Mutating an antibody Fv against a Myxococcia PDZ domain-containing protein

The target is a PDZ domain-containing protein from Myxococcia: MSPQSRKAAALALGIAFLASCGGAGRGQPAGGIHAKLGYSEGGGLRVVEAPAGGAADLAGIRTNDVIITINGVSVRELDYEEIVERLRGPVGSTVQLEVFRAGEVNTVVVMRQAYSR

The starting Fv, numbered sequentially along each chain: VH: EVQLVESGPALVKPTQTLTLTCSFSGFSLGTGLVGISWIRQPPGKALEWLALILVYKTFEYITYSSSLKTRLTISKDTSKSQVVLTMTNMDPVDTATYYCARMGYDKTRRANYFDLWGRGTLVTVSS VL: QPVLTQPPSASGTPGQRVTISCSGSSSNIGAQAVSWYQQVPGTAPKLLIYGNNQRPSGVPDRFSGSKSATSASLAISGLQSEDEADYYCAAVDENVTNPWVFGGGTKLTVL

Structure prediction before any mutation:
């Protein structure tokens, strides 16, 4: 899969919605923010959907918000794999996002959730 | 000193494309949430907002007046400290003074406002 | 047509208090902070009030702003001849028609 194909896959939504926890693991499963994301023309990640009750929704993220930074690093400077890696992490850990909405930039802290089957 | 200066043609013929440049100094785009907007005023009439480019770090957000969106393009050139507005298919009704203005943001009050204005440049559209 | 409605004119004598209204809707003034601009004839607009009621440095304290529901008001106490100007309110509109909206302006005459 070429880097450009993985970039297009990042636009295919559900980057943070991985079923990687489907195994019979007893360790701490990988968590995410439960949001469908796509690249924004302005150099961020537009929230296509933040399902009710998911980590992004609980943190106050809304549809059409634009994620500008992940833990202080600009999304424009990250490729697809780096974005996925930074959004994923141990369940219960946090990720800090700067989010653009309606002419404002706000810091949002999201507690990563386990993906259900 | 912090300032904005508009430049461009004083006279444009109908159907031509207008290009206006806003040269800014004494501040940078991107270290905080800062924008540059174009606002025009026909002689003796009210202010009319045209376009905005907001910048935060490497992120850009661009919006246009909905009635003029198909005729407007706003862009920045960070290396020259400039913002450029292009407006296509000019008509005599577009005769106005064109201002660029800086849009600031007060996070505590969640307020956007135009805190710095250029002197404006009169553009007359006439055959 | 401006989305924000202002009276086209207002007047007062030196020393009086004058108010200028700005009527909007739930998508603009009802949801967003209001700013006010003063434009002396022949000059560029100047920020007078932001965040509904905040004065930037250099604006005299006789200028004040307020907001209630979907309306805003600019008050000028101790009116002076130099206050003769056009006054505009502005706000962001959360609807997509025009993201920034200005009032139609109020020409203040000092008699």

All structures and binding effects here are computed predictions, not experimental findings.

1. VH L33, in CDR-H1, rests against target E104 and V105. Would L33E make a stronger or a weaker candidate? Far weaker, the prediction says, and the variant has no reliable bound pose. A likely reason is that it trades a nonpolar contact for a negative charge beside the acidic E104. The starting design remains the template, the best design so far, on which each step builds.

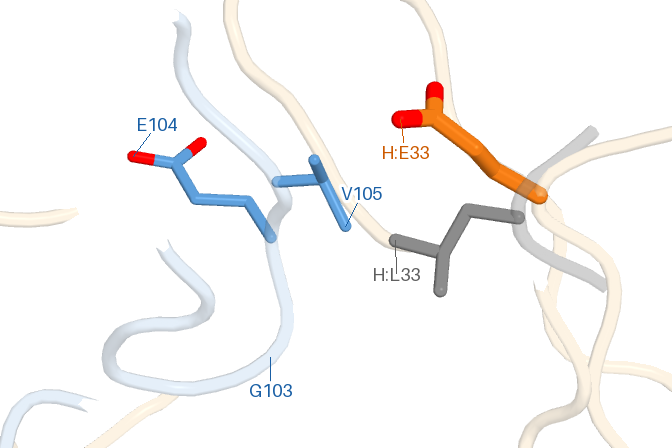
VH L33E beside target G103, E104 and V105, with the old side chain in gray, the new one in orange and target residues in blue. Only one of the repeated predictions is pictured each time, with dashes for its possible hydrogen bonds; the text counts only contacts that most of the models share.

2. VH R110, in CDR-H3, lies against target E104 and forms a salt bridge with it. If you ordered R110N, should you expect better or worse binding? Much worse, by prediction, so arginine stays. The variant cannot be placed with confidence, but a short, neutral asparagine presumably lacks both the reach and the charge to hold E104.

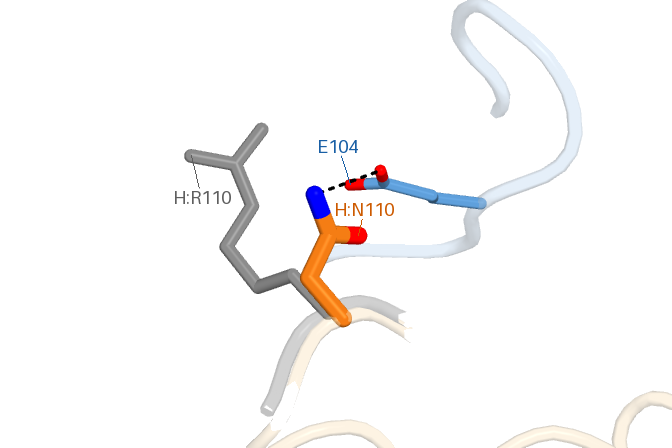
VH R110N with target E104.

3. VH T58, in CDR-H2, touches target R76 and shares a backbone hydrogen bond with it. Is T58I a good idea or a bad one? A bad one: predicted binding drops sharply, and the mutation is discarded. No convincing pose emerges. Isoleucine replaces the hydroxyl with extra hydrocarbon, which may be a poor fit for this polar spot.

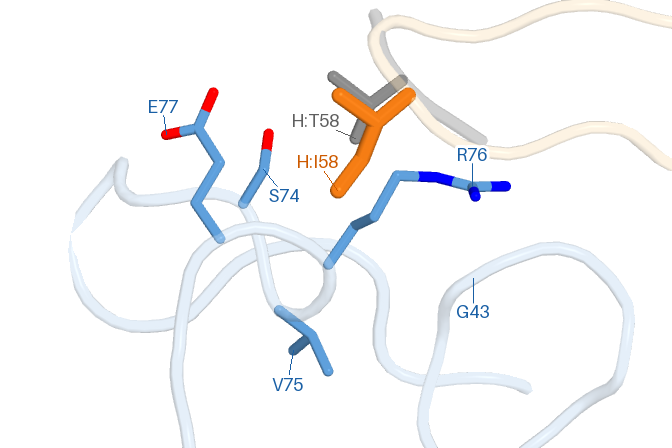
VH T58I, laid onto the earlier design's pose, with target G43, S74, V75, R76 and E77.

4. VH T58N + Y105F changes that same neighbor of target R76, along with a CDR-H3 tyrosine that leans on target E104. Is the pair stronger or weaker than the template? It is predicted to be far weaker and is dropped. With no trustworthy pose and both mutations made together, we cannot tell whether the new amide or the missing tyrosine hydroxyl is responsible.

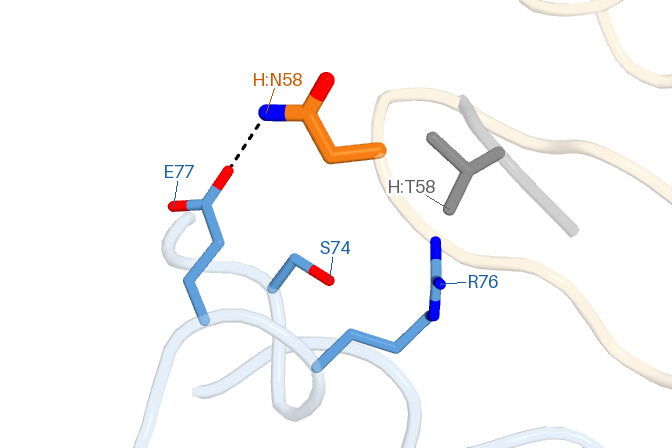
VH T58N with target S74, R76 and E77.

5. In CDR-H2, VH Y56 contacts target I68, E98 and V105 and hydrogen bonds to E98, while VH Y61 meets target F100. Does Y56D + Y61D bind better or worse? Much worse in the prediction, so both tyrosines stay. There is no dependable pose to inspect. Small acids probably cover this largely nonpolar surface poorly, and VH D56 might repel target E98, though neither mutation is tested alone.

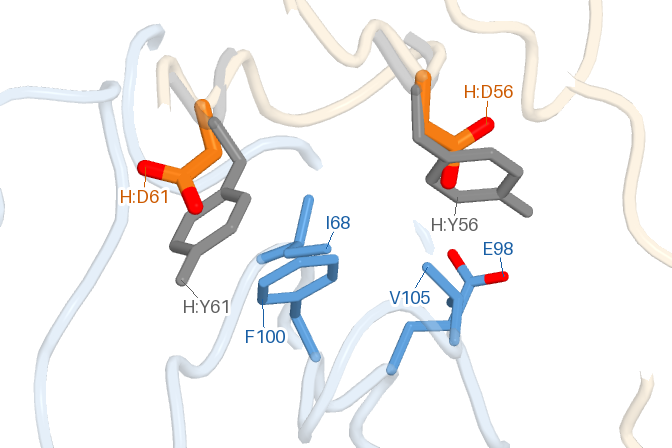
VH Y56D + Y61D, laid onto the earlier design's pose, with target I68, E98, F100 and V105.

6. VH L54, also in CDR-H2, sits against target F100. Good idea or bad to try L54I? Bad, as modeled binding falls, and leucine is kept. Isoleucine still reaches F100, and VL N98 gains a contact with target A102, so the contacts do not explain the loss. Branching closer to the backbone may fit less comfortably.

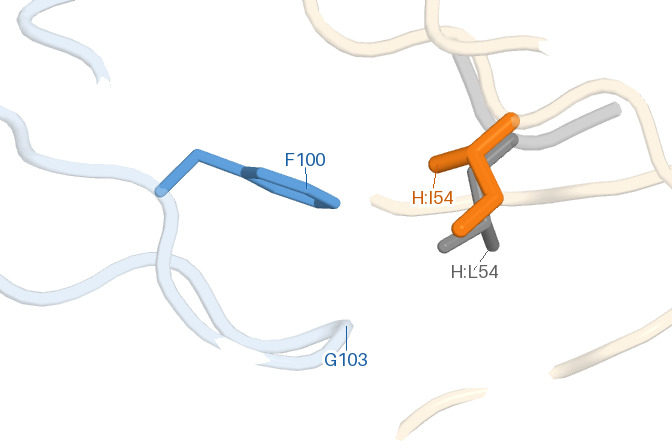
VH L54I with target F100 and G103.

7. VH Y105Q replaces the ring lying on target E104 with a flexible amide. Stronger candidate or weaker? Stronger, the prediction suggests, and it becomes the template. VH Q105 hydrogen bonds to the backbone of target G103, while VH N112 loses its own bond there, and VH T58 now presses on target S74. Glutamine may be the better partner for that backbone in this pose.

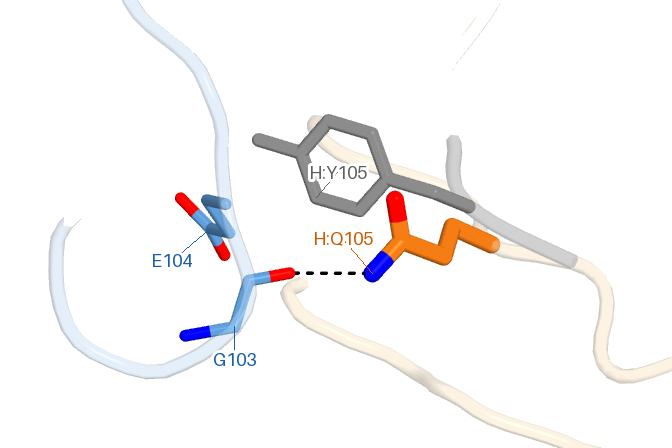
VH Y105Q with target G103 and E104.

8. Next comes VH V55Q + VH T58D + VL P99F. In the template, VH T58 touches and hydrogen bonds with target S74 and R76, while VH V55 (CDR-H2) and VL P99 (CDR-L3) make no lasting target contact. Would this variant bind better or worse? Better; predicted binding improves, and all three mutations carry forward. The pose shifts, with VL F99 settling on target F100 and A102, VL V92 reaching A102 and VH N112 regaining its bond to target G103. VH D58 keeps the hydrogen bonds despite lying near the like-charged target E77, and VH Q55 stays unengaged. The added VL packing plausibly helps, but this step cannot divide the credit.

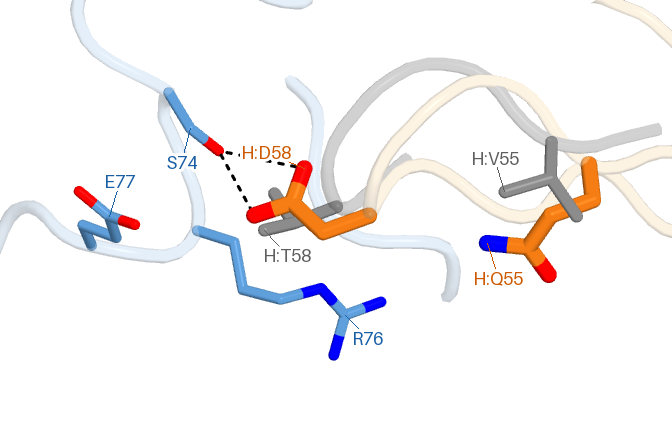
VH V55Q + T58D with target S74, R76 and E77.

9. VH Q105 is bonded to the backbone of target G103. Is going back to tyrosine with Q105Y a good idea or a bad one? A good one: computed affinity rises, and the template takes the reversion. The ring lies on target E104 again. This reverses the preference in step 7, perhaps because the pose has shifted and VH N112 once more bonds to G103, leaving position 105 more useful for packing.

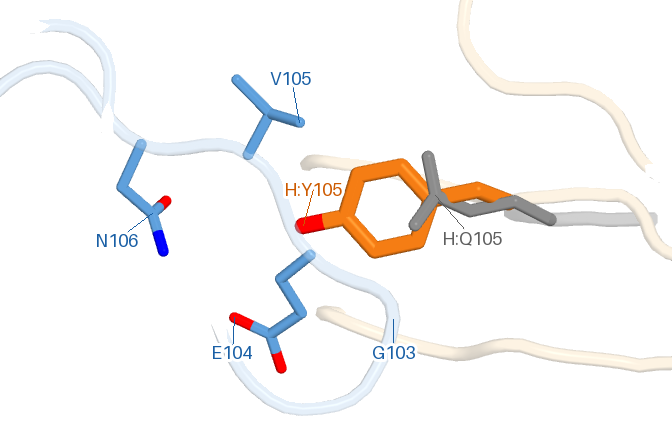
VH Q105Y with target G103, E104, V105 and N106.

10. VH Y56 hydrogen bonds to target E98 and touches V105, VH E60 pairs backbone to backbone with target G42, and VL F99 rests on target A102. Would VH Y56A + VH E60S + VL F99M be stronger or weaker? Far weaker, as modeled, so the template stands. The Fv adopts a different pose, in which VH A56 only grazes target S74 and R76 and the other new residues find no stable partner. Losing both aromatic rings may remove what holds it in place, though the individual effects are unresolved.

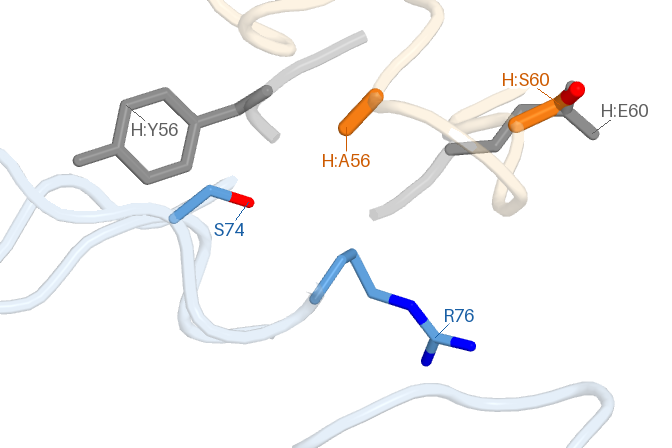
VH Y56A + E60S, with the old binder laid onto the new pose, near target S74 and R76.

11. VH D58 hydrogen bonds with target S74 and R76 and sits close to the acidic E77. Does the neutral D58N bind better or worse? Worse; predicted binding drops, and aspartate stays. Asparagine keeps the bonds and packing and removes the like-charge pairing, so the contacts offer no explanation. One possibility is that the negative charge is useful near target R76, outweighing any repulsion from E77.

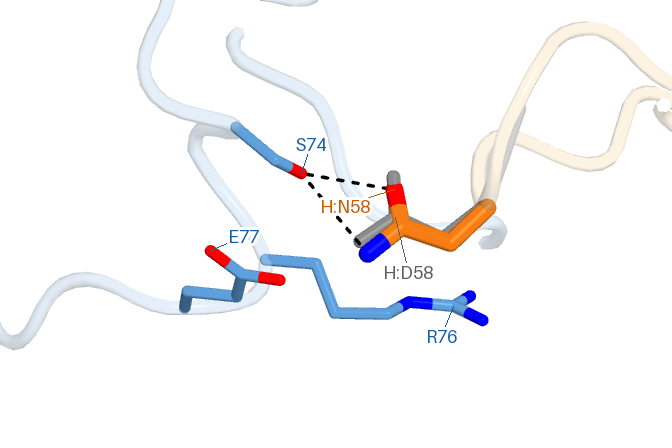
VH D58N with target S74, R76 and E77.

12. VH L54 touches target F100, VH Y56 engages target E98 and V105, and VH Y105 lies on target E104. What about L54I + Y56W + Y105F, good idea or bad? Bad, with a large fall in predicted binding, and none is kept. VH I54 and F105 retain their partners, but W56 holds only V105, and the VH N112 hydrogen bond moves from the backbone of target G103 to that of A102. Losing the bond to E98 may add to the cost that L54I shows alone in step 6.

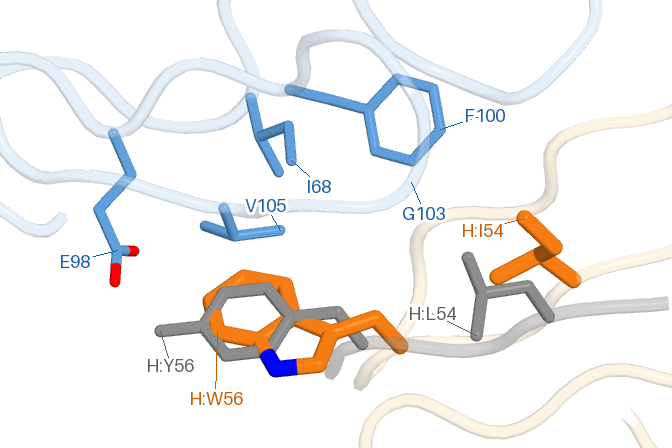
VH L54I + Y56W with target I68, E98, F100, G103 and V105.

13. VH G104, in CDR-H3, has no consistent target contact, and VL Q32, in CDR-L1, just brushes target A102 and E104. Is VH G104L + VL Q32K a stronger or a weaker candidate? Stronger, by prediction, and both mutations enter the template. VL K32 forms a salt bridge with target E104 and a hydrogen bond to the A102 backbone, while VL F99 gains contact with target G103. VH L104 does not engage the target. The lysine looks the likelier contributor, although the leucine could act by shaping its loop.

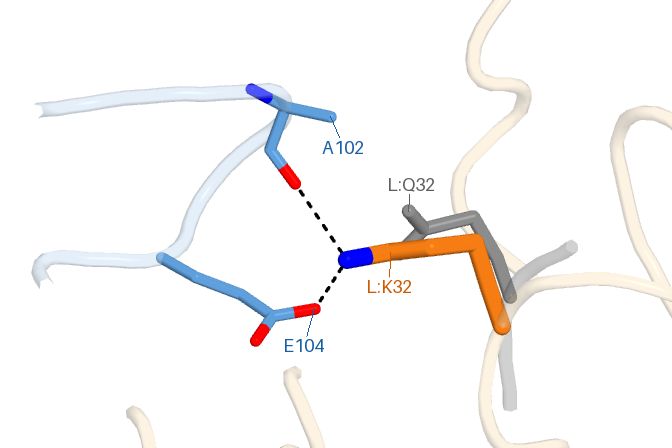
VL Q32K with target A102 and E104.

14. VH K57, in CDR-H2, makes a salt bridge with target E98. If you ordered K57G, would it bind better or worse? Neither; predicted binding is about the same, and the template keeps lysine. Glycine gives up the bridge and adds no contact in its place. The bridge apparently contributes little, perhaps because water competes well for both charges.

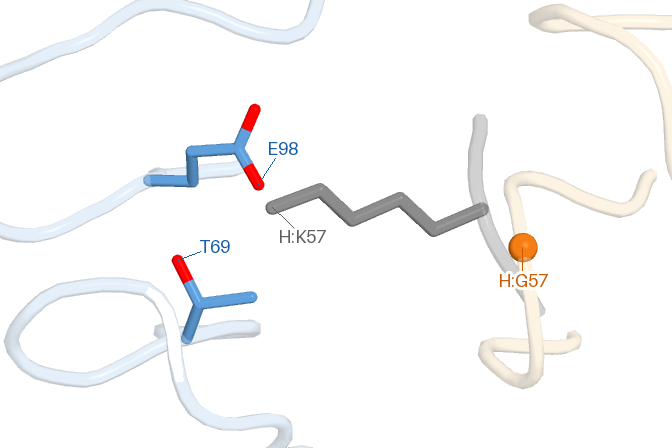
VH K57G with target T69 and E98.

15. VH F59, in CDR-H2, nestles among target G42, V66, I68 and F100. Is F59K a good or a bad move? A bad one: expected affinity falls steeply, so phenylalanine stays. Lysine still touches G42 but leaves the hydrophobic patch and lies against the positively charged target R76. The pose shifts, separating VH Y56 from target E98 and VH L33 from target E104. New contacts, including VH L52 on target F100 and G103, seem unable to make up for the lost ring and the likely repulsion.

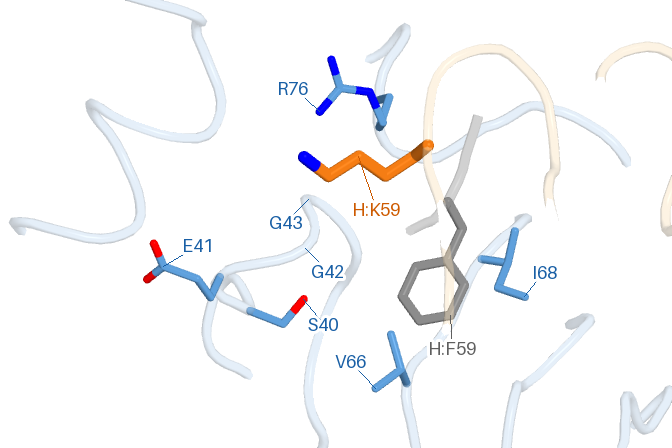
VH F59K with target S40, E41, G42, G43, V66, I68 and R76.

16. VH Y61 leans on target F100. Would Y61K be stronger or weaker? Neither; the two look about equivalent in the prediction, and the template is unchanged. Lysine also lies against F100, and VH L33 picks up a contact there. The hydrocarbon stretch of lysine can probably supply the packing this position needs.

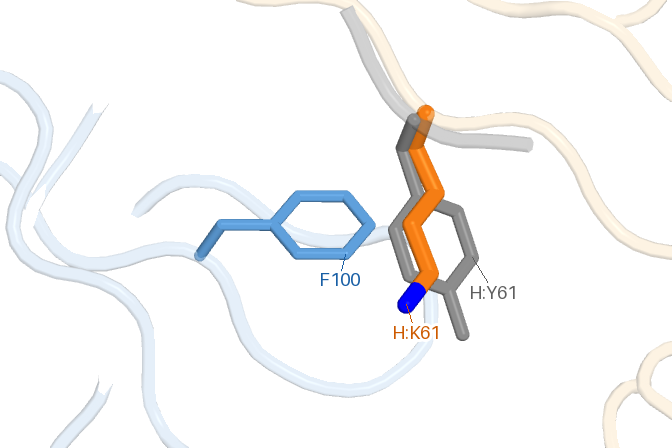
VH Y61K with target F100.

17. VL F99 covers target A102 and G103. Does F99V bind better or worse? Worse; computed binding drops, and phenylalanine is retained. Valine makes no lasting target contact, although VL N98 now touches A102. Valine is probably too short to reach the target loop, which supports a role for the ring in the gain at step 8.

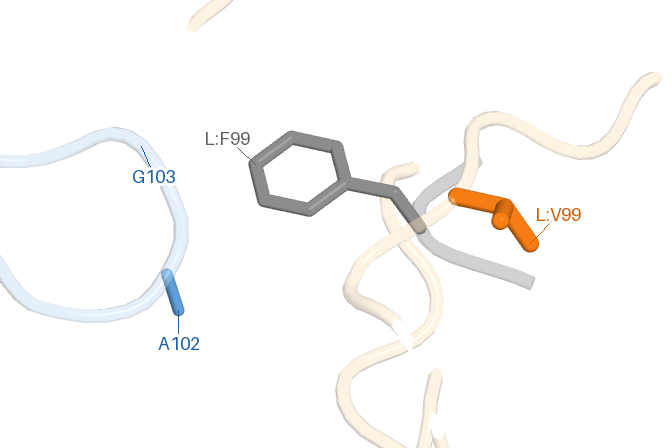
VL F99V with target A102 and G103.

The best design overall is the template from step 13. It carries VH V55Q + T58D + G104L and VL Q32K + P99F, has a confidently modeled interface, and is predicted to bind far better than the start.

Its sequence: VH: EVQLVESGPALVKPTQTLTLTCSFSGFSLGTGLVGISWIRQPPGKALEWLALILQYKDFEYITYSSSLKTRLTISKDTSKSQVVLTMTNMDPVDTATYYCARMLYDKTRRANYFDLWGRGTLVTVSS VL: QPVLTQPPSASGTPGQRVTISCSGSSSNIGAKAVSWYQQVPGTAPKLLIYGNNQRPSGVPDRFSGSKSATSASLAISGLQSEDEADYYCAAVDENVTNFWVFGGGTKLTVL

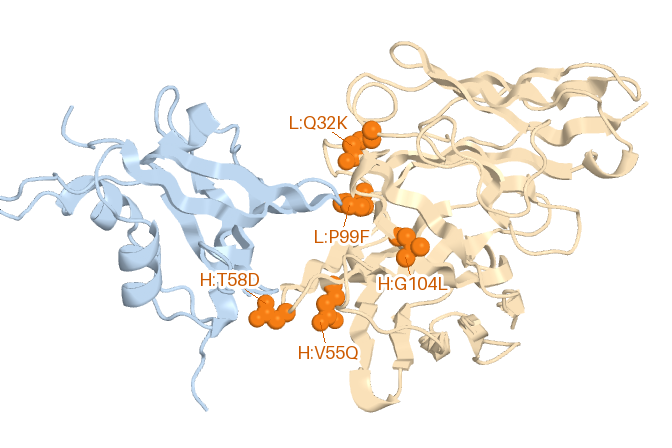
The final complex, with the target in pale blue, the binder in pale orange and side chains that differ from the start as orange spheres.

So what does this target want from a binder? On its strands, the predictions favor nonpolar cover from CDR-H2: phenylalanine at VH 59 against target V66, I68 and F100, and leucine at VH 54 against F100. Tyrosine at VH 56 adds packing and a bond to target E98, though it is only changed alongside other mutations. Near target S74 and R76, VH 58 appears to want a small hydrogen-bonding residue, with aspartate preferred to asparagine.

Around target A102, G103 and E104, the predictions favor positive charge from VH R110 and probably VL K32, a large ring at VL 99, and leucine over glutamate at VH 33. The choice at VH 105 depends on its surroundings, with tyrosine preferred in the later pose. Elsewhere there is some freedom, since VH 57 tolerates glycine and VH 61 tolerates lysine.

The predictions argue against putting an acid at VH 33, shortening and neutralizing VH 110, placing lysine at VH 59 or isoleucine at VH 54 or 58, shrinking VL 99, and removing several interface rings at once.